# Side-chain swaps in a nanobody against Rho-binding antiterminator

Target, Rho-binding antiterminator from Chromatiaceae: MPDYIPINCNFHDQLEALATLRKQCHIFYQTMDGKIIETLDTITDIYTKNQEEFTVLGSGEIIRLDRLLEVDGQSYLEMKTSGDS

Starting nanobody binder, numbered sequentially along the chain: QVQLVETGGGLVQPGGSLRLSCTASGFSIRDYEMNWVRQAPGKGLEWLSSILILISPITYADSVKGRFTISRDNAKNTLYLQMNSLQPDDTAVYFCARSNQVFSMDGMDYWGQGTQVTVSS

Computed backbone of the complex, before any changes:
């Protein structure tokens, strides 16, 4: 299970805005074993548990925020490898 | 059972070409980031290329860009690496790997056994 990496403030703000609007949007996320899933759903809640942040989709699916890859056409992928050094 | 098996390695002369295959079982490669990584004798792991069909373009290390091409056949559940213009410093064991975290060497949790490529006159 990958360690949690907090997301940036701009991404967090966008998620909060989408949650307020209850907008149905395309969401790409990665399961903890690495499977990439596309779904069409709404963001209904964002919460913190044990210093990790999570979102709840309209379907009831719970996704840790650092596993979100693209939401509403916006990609949040950043280089996360130690290969930069 | 997740399993990756590389084939297609061998001895090739400088300037030659080889095509490596990685056959996957226990999962569908279309759903995961798949990677090629090599290890030259006495050296560390060097990432070469990744493919992630749903959301991002194919990426390559600068050392192989223009010479190597990653591709996949989802129906055969097989990842490929076409290697052209091979030189002696391409000599290495070549691995395919599946990621549990995209764009991360530490995120590669399933690896094949590797296939040896030797470039020598």
């Amino acid at each position: 299970m990958p360690d949690y990496i907090p997301i940036n403030c701009n991404f967090h703000d966008q998620l909060e805005a989408l949650a307020t609007l209850r907008k149905q949007c395309h969401i790409f996320y990665q399961t903890m074993d690495g499977k990439i899933i596309e779904t069409l759903d709404t963001i209904t809640d964002i919460y913190t548990k044990n210093q990790e942040e999570f979102t709840v989709l309209g379907s009831g699916e719970i996704i840790r925020l650092d596993r979100l890859l693209e939401v509403d056409g916006q990609s949040y992928l950043e280089m996360k490898t130690s290969g930069d050094s | 059972q997740v399993q990756l098996v590389e084939t297609g390695g061998g001895l090739v002369q400088p300037g030659g070409s080889l095509r490596l295959s990685c056959t996957a079982s226990g999962f569908s490669i279309r759903d995961y980031e798949m990677n090629w990584v090599r290890q030259a004798p006495g050296k560390g792991l060097e990432w070469l290329s990744s493919i992630l069909i749903l959301i991002s373009p194919i990426t390559y290390a600068d050392s192989v860009k223009g010479r190597f091409t990653i591709s996949r056949d989802n129906a055969k559940n097989t990842l490929y690496l076409q290697m052209n213009s091979l030189q002696p410093d391409d000599t290495a064991v070549y691995f395919c790997a599946r990621s549990n975290q995209v764009f991360s060497m530490d995120g590669m949790d399933y690896w094949g056994q590797g296939t040896q490529v030797t470039v020598s006159s």

All structures and outcomes here are computed predictions, and none has been checked by experiment.

## 1. Mutant N100H, F103M

Q: In the binder's CDR3, N100 touches target D33 and F103 rests on target L77 and M79. Do N100H and F103M give better predicted affinity than the starting design has?

A: No, about equal affinity, so the start remains the current lead. H100 adds contact with target P2. M103 keeps the old packing but trades a backbone hydrogen bond to target K80 for simple contact, so gains and losses may cancel.

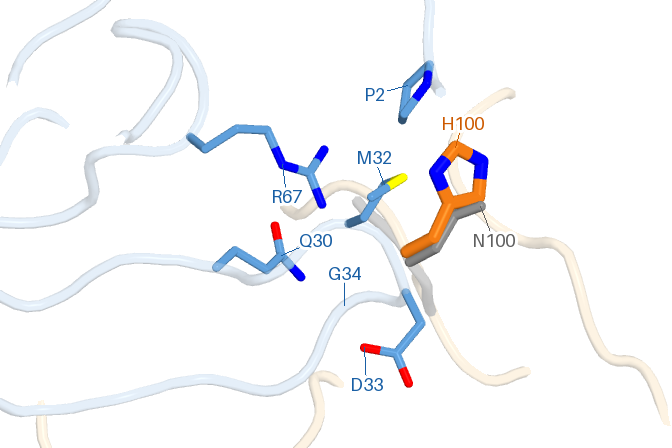
N100H near target P2, D33 and R67, with the old side chain gray, the new one orange and target residues blue. Only one of the repeated predictions is pictured each time, with dashes for its possible hydrogen bonds; the text counts only contacts that most of the models share.

## 2. Mutant D31W, L52M

Q: Binder D31 (CDR1) touches target K35 and shares a backbone hydrogen bond with target I36, which binder L52 (CDR2) also contacts. True or false: D31W with L52M is predicted to outperform the current lead.

A: False, it would fall far short. The binder has no reliable placement, so contacts cannot explain why. Bulky tryptophan may not fit, but either swap could be responsible.

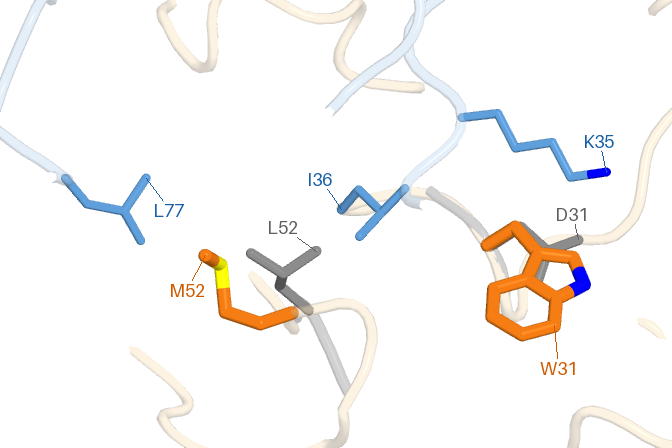
D31W and L52M laid onto the earlier pose, beside target K35, I36 and L77.

## 3. Mutant R98N

Q: Binder R98 (CDR3) hydrogen-bonds to the backbone of target D33. Does R98N favor or disfavor modelled binding?

A: It disfavors it. N98 makes no lasting contact, although binder F103 gains packing against target K80. Asparagine is probably too short to reach where arginine does.

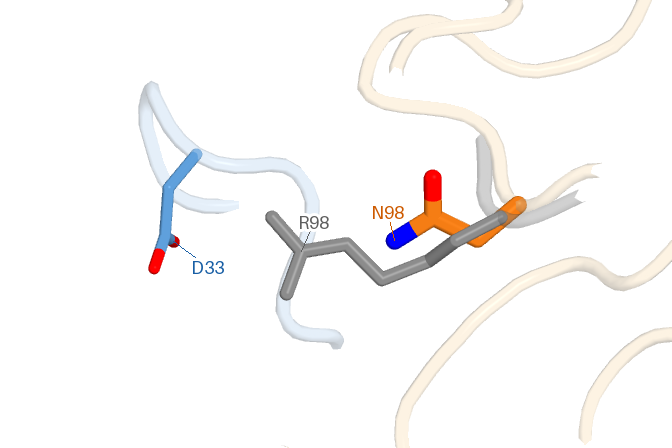
R98N beside target D33.

## 4. Mutant Y32F, F103G

Q: Binder Y32 (CDR1) hydrogen-bonds to target D33 and lies against G34 and K35, while binder F103 contacts target L77, M79 and K80. Is predicted binding improved by Y32F with F103G?

A: It appears not; little changes. F32 keeps the packing without the hydrogen bond, and G103 only grazes the target. New contacts from binder T59 to target M79 and binder V102 to target L69 may compensate.

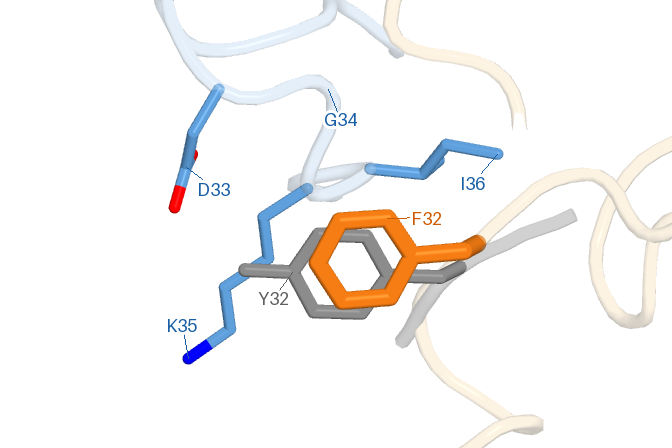
Y32F beside target D33, G34 and K35.

## 5. Mutant S99A, Q101Y

Q: In the binder's CDR3, S99 brushes target Q30, D33 and G34, and Q101 rests on target P2. Is the mutant with S99A and Q101Y expected to bind worse than the current lead?

A: No, it's better, and both swaps carry forward. Y101 keeps target P2, adds packing against D66 and R67, and hydrogen-bonds to D66, while A99 hardly touches the target. Tyrosine's broad ring and polar tip plausibly explain the gain, though neither swap is tested alone.

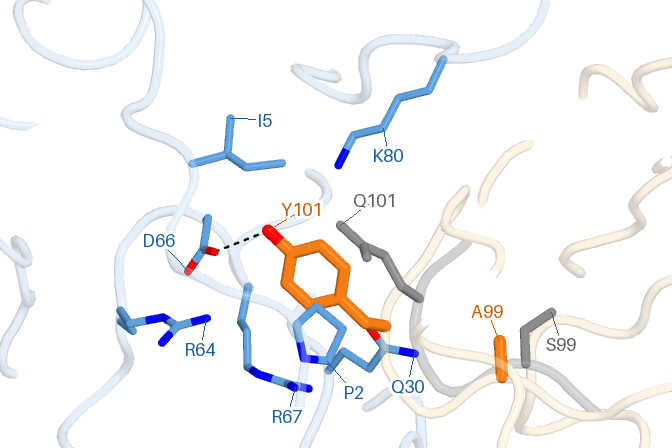
Q101Y and S99A near target P2, Q30, D66 and R67.

## 6. Mutant Y32I, F103Y

Q: Binder Y32 contacts target D33, G34 and K35, and binder F103 sits on target L77 and M79. Real talk: is Y32I with F103Y bad news for binding?

A: Yes, predicted binding suffers badly. No dependable pose emerges to show why. Branched isoleucine may replace a flat ring poorly, or the added hydroxyl at 103 may not suit its nonpolar neighbors.

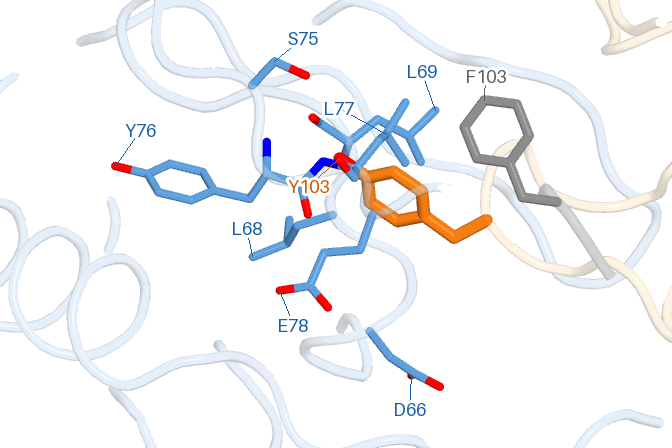
F103Y laid onto the earlier pose, near target D66, L69 and L77.

## 7. Mutant N100R, F103L

Q: Binder N100 touches target D33 and hydrogen-bonds through its backbone to target R67, while binder F103 meets target L77 and M79. Do N100R and F103L give better computed affinity than the current lead has?

A: No, poorer affinity. L103 keeps that packing and R100 adds target Q30 and M32, but hydrogen bonds vanish from binder Y32 and R98 to target D33, and from binder Y101 to target D66. The long arginine may unsettle its neighbors, though leucine could contribute.

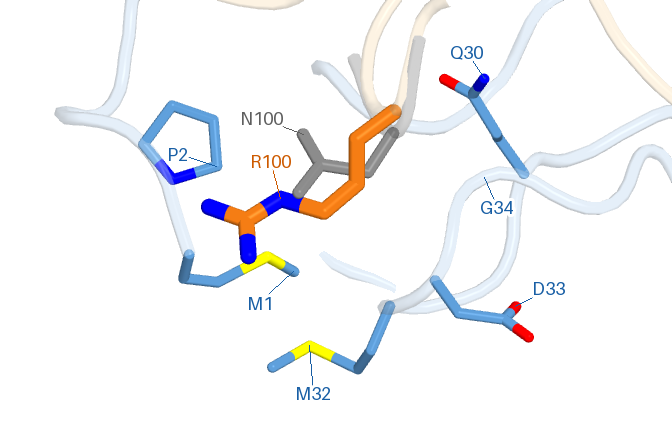
N100R near target Q30, M32 and D33.

## 8. Mutant I55L, N100Y

Q: Binder I55 (CDR2) lies against target L69 and L77, and binder N100 contacts target D33 and R67. True or false: I55L with N100Y is predicted to outperform the current lead.

A: False, the two would roughly tie, and the lead stays. L55 contacts target F28, L69 and E70, while Y100 adds target P2 and a backbone hydrogen bond to target Q30. Both side chains seem tolerated, but extra contacts need not bring a gain.

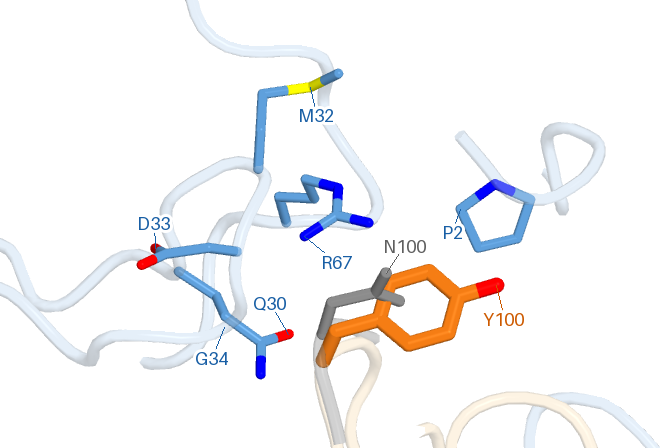
N100Y near target P2, Q30, D33 and R67.

## 9. Mutant S104G, D106L

Q: Binder S104 and D106 (CDR3) only skim target P2. Does S104G with D106L favor or disfavor modelled binding?

A: It strongly disfavors it, leaving the binder's position uncertain. Such faint contacts do not explain the loss. Perhaps a flexible glycine or the missing charge alters the loop's shape.

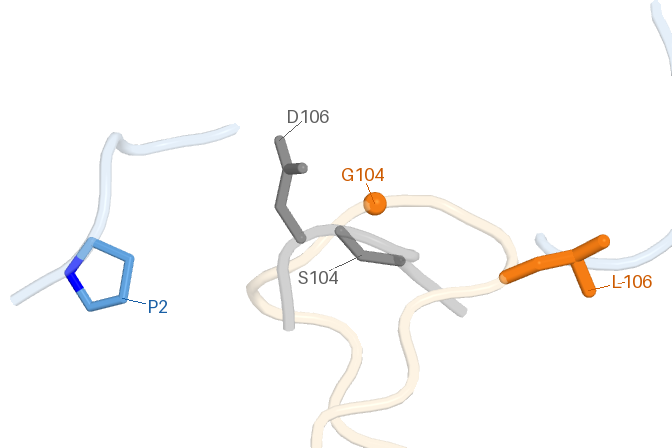
S104G and D106L near target P2.

## 10. Mutant P57Y

Q: Binder P57 (CDR2) has no consistent contact with the target. Is predicted binding improved by P57Y?

A: It appears so, and this mutant becomes the current lead. Y57 reaches target L77, a nonpolar surface that probably suits its ring. The gain comes even though binder Y32 and R98 lose their hydrogen bonds to target D33.

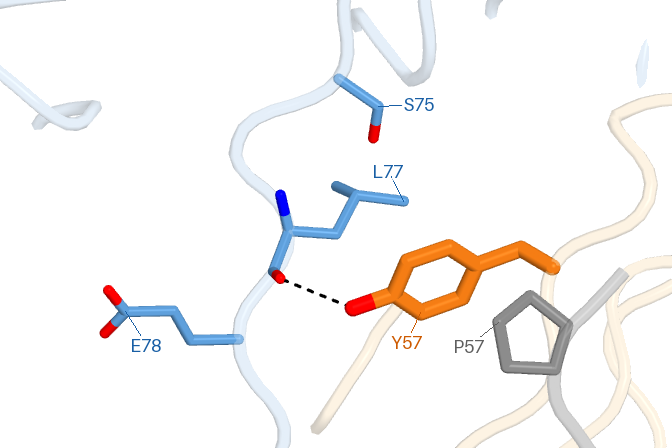
P57Y beside target S75, L77 and E78.

## 11. Mutant A99M, F103I

Q: Binder A99 grazes target Q30 and G34, and binder F103 leans on target L77. Is the mutant with A99M and F103I expected to bind worse than the current lead?

A: Yes, far worse. The binder shifts and I103 loses steady contact. Binder N100 and Y101 lose hydrogen bonds to target R67 and D66 respectively, and Y101 leaves target I5. Methionine may crowd the loop, though the swaps' effects cannot be separated.

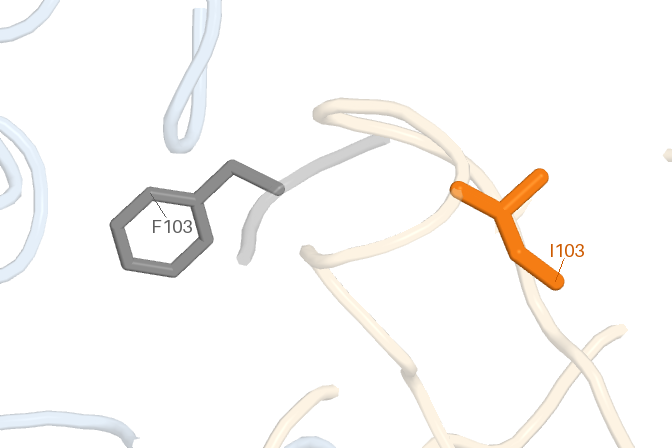
F103I with the old binder laid onto the new pose, and no target residue close enough to draw.

## 12. Mutant M105H

Q: Binder M105 (CDR3) makes no lasting target contact. Frankly, is M105H bad news for binding?

A: Yes, predicted binding suffers. H105 makes no lasting contact either. Binder V102 gains target Q30, but binder N100 loses packing against target D33, as does binder Y101 against target I5 and D66. Methionine may support the loop from behind.

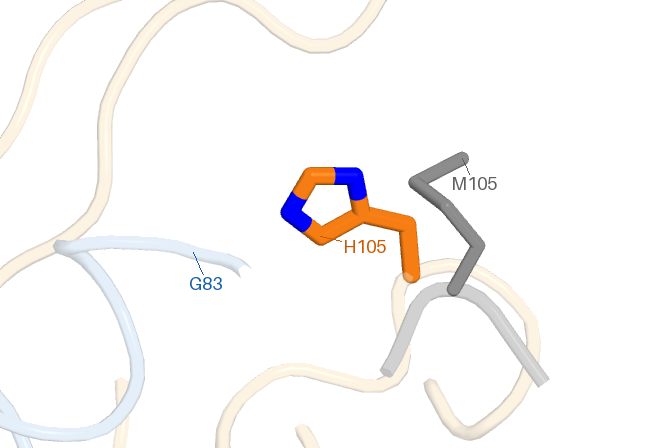
M105H near target G83.

## 13. Mutant L54W, R98H

Q: Binder L54 (CDR2) nestles against target F28 and I36, while binder R98 now only brushes target D33. Do L54W and R98H give better computed affinity than the current lead has?

A: No, much poorer affinity, with no trustworthy pose to interpret. Tryptophan may be too large for this patch, or histidine may be a poor substitute for the long arginine.

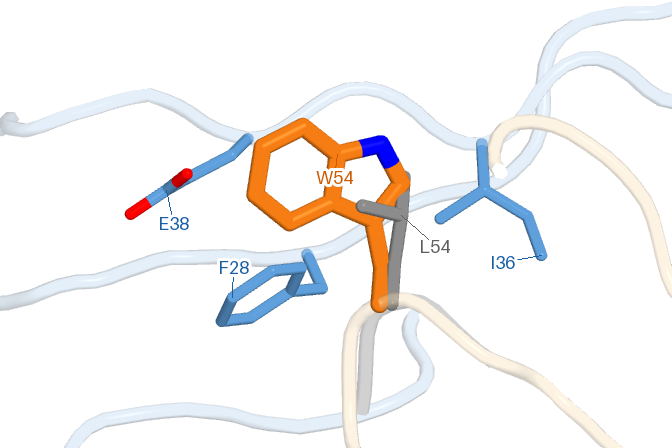
L54W near target F28, I36 and E38.

## 14. Mutant E33V, L52I

Q: Binder E33 (CDR1) lightly touches target I36, and binder L52 lies on target I36 and L77. True or false: E33V with L52I is predicted to outperform the current lead.

A: True, it would, and both swaps are kept. I52 packs against target L69, and V33 skims target Q30, I36 and L69. Binder CDR3 trades some packing for hydrogen bonds from A99 to target Q30 and Y101 to target I5, which binder F103 also reaches. Removing a charge beside nonpolar residues may help, as may isoleucine's shape.

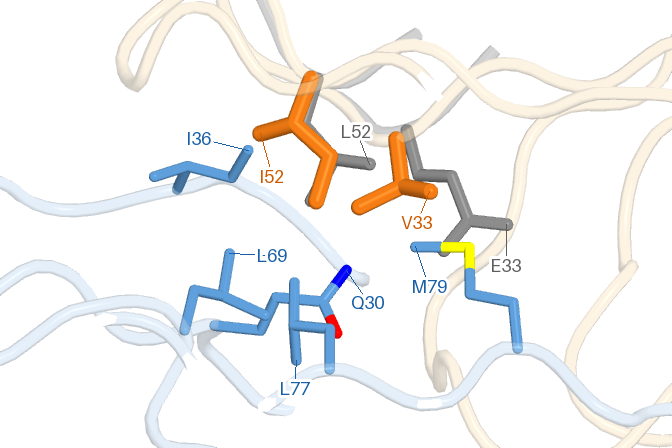
L52I and E33V near target Q30, I36, L69 and L77.

## 15. Mutant L54N

Q: Binder L54 still rests on target F28 and I36. Does L54N favor or disfavor modelled binding?

A: It disfavors it. N54 touches the same residues, so the difference is probably chemical: a polar amide gives up water without finding hydrogen-bond partners on these oily side chains.

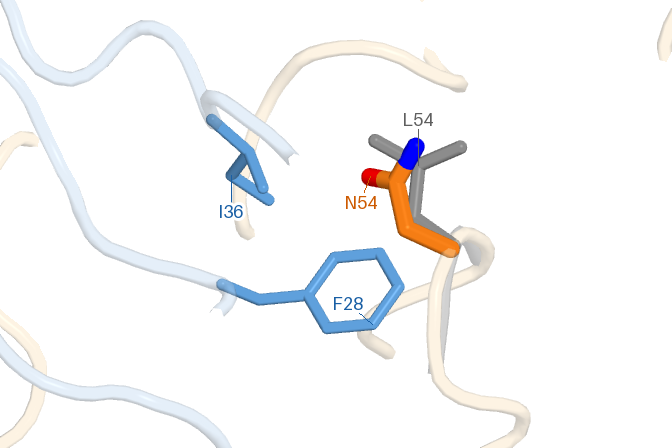
L54N beside target F28 and I36.

## 16. Mutant I55Q

Q: Binder I55 now sits against target F28, L69 and E70. Is predicted binding improved by I55Q?

A: It appears not; it worsens sharply. Q55 merely grazes target F28 and E70, and binder L54 loses target I36, although binder V33 gains it. Polar glutamine seems to loosen this hydrophobic cluster.

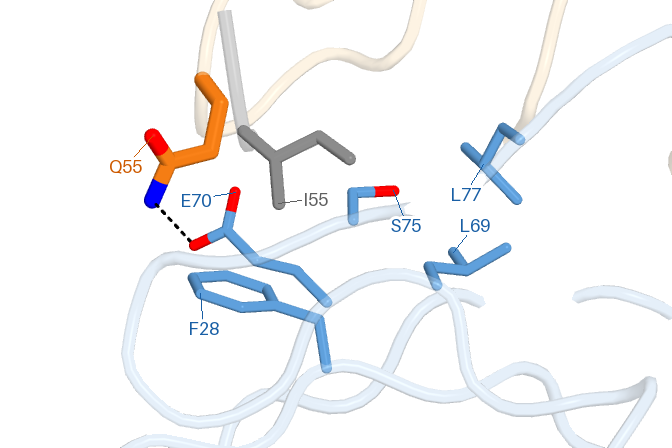
I55Q near target F28, L69 and E70.

## 17. Mutant N100F

Q: Binder N100 hydrogen-bonds through its backbone to target R67. Is the N100F mutant expected to bind worse than the current lead?

A: No, they're comparable, and the lead keeps asparagine. F100 retains the bond and adds contact with target P2. A backbone bond needs no particular side chain, which may explain the tolerance.

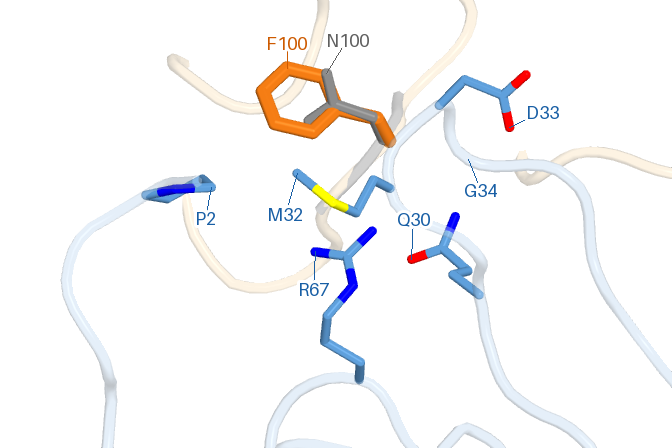
N100F near target P2, D33 and R67.

## 18. Mutant Y32E, R98I

Q: Binder Y32 lies along target G34 and K35, and binder R98 just reaches target D33. Honestly, is Y32E with R98I bad news for binding?

A: Yes, predicted binding suffers greatly. E32 forms a salt bridge with target K35 but leaves G34, I98 has no stable contact, and binder D31 stops packing against target K35. The charge pair apparently cannot make up for what the two swaps remove.

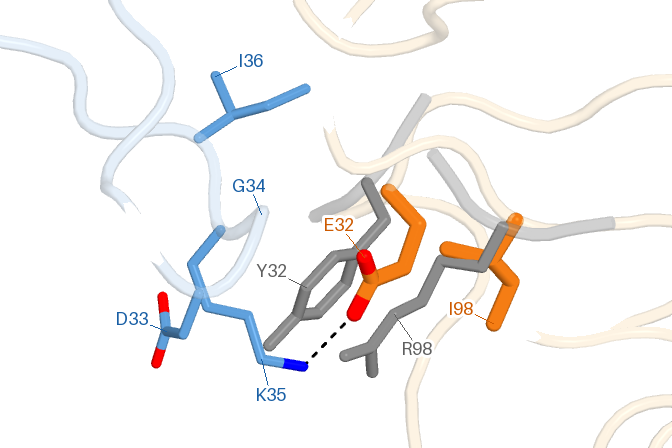
Y32E and R98I near target D33, G34 and K35.

## 19. Mutant Y32R

Q: Binder Y32 covers target G34 and K35. Does Y32R give better predicted affinity than the current lead has?

A: No, poorer affinity. R32 keeps both contacts and hydrogen-bonds to the backbone of target D33, but binder I52 loses target L69. A rigid ring may suit this spot better than a flexible positive chain beside a lysine.

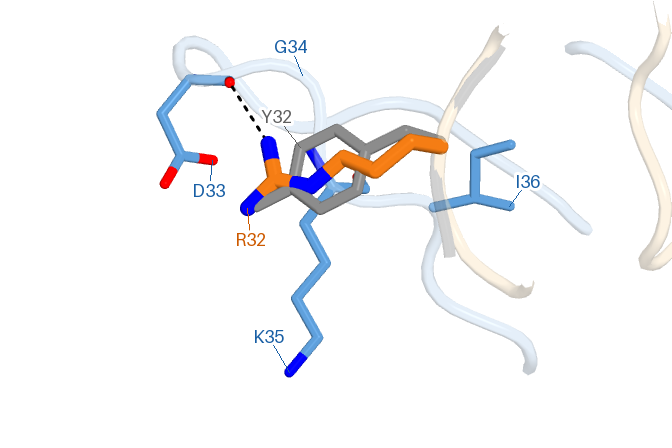
Y32R beside target D33, G34 and K35.

## The best design and what the target wants

Mutant 14 is the best overall, carrying E33V, L52I, P57Y, S99A and Q101Y. It is predicted to bind far better than the start, with a confidently modelled interface.

Final sequence: QVQLVETGGGLVQPGGSLRLSCTASGFSIRDYVMNWVRQAPGKGLEWLSSIIILISYITYADSVKGRFTISRDNAKNTLYLQMNSLQPDDTAVYFCARANYVFSMDGMDYWGQGTQVTVSS

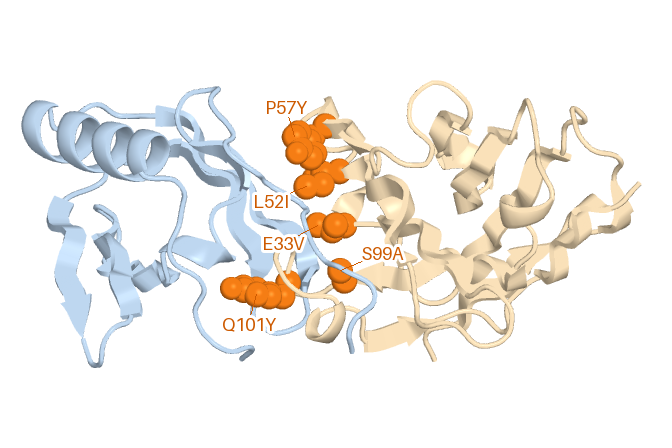
The final complex, with the target pale blue, the binder pale orange and side chains that differ from the start as orange spheres.

In the binder's CDR2, the predictions favor medium-sized hydrophobic residues (I52, L54, I55) against the target's F28, I36 and L69 patch. They also favor tyrosine at 57, which packs against target L77 and M79 and hydrogen-bonds to the L77 backbone. In CDR1, they favor an aromatic ring at 32 over target G34 and K35, next to binder D31 and its backbone bond to target I36.

In CDR3, the favored design sets Y101 against target P2 and D66, with hydrogen bonds to target D3, I5 and D66, while binder V102 and F103 add packing. Y101 arrives together with the small A99, and I52 with the uncharged V33, so each pair shares its credit. Binder position 100 bonds to target R67 through its backbone and accepts several rings without benefit.

The predictions argue against polar amides at binder positions 54 and 55, charge at 32, and replacing R98. They also advise caution at binder positions 104 to 106, where swaps weaken predicted binding despite little direct contact with the target.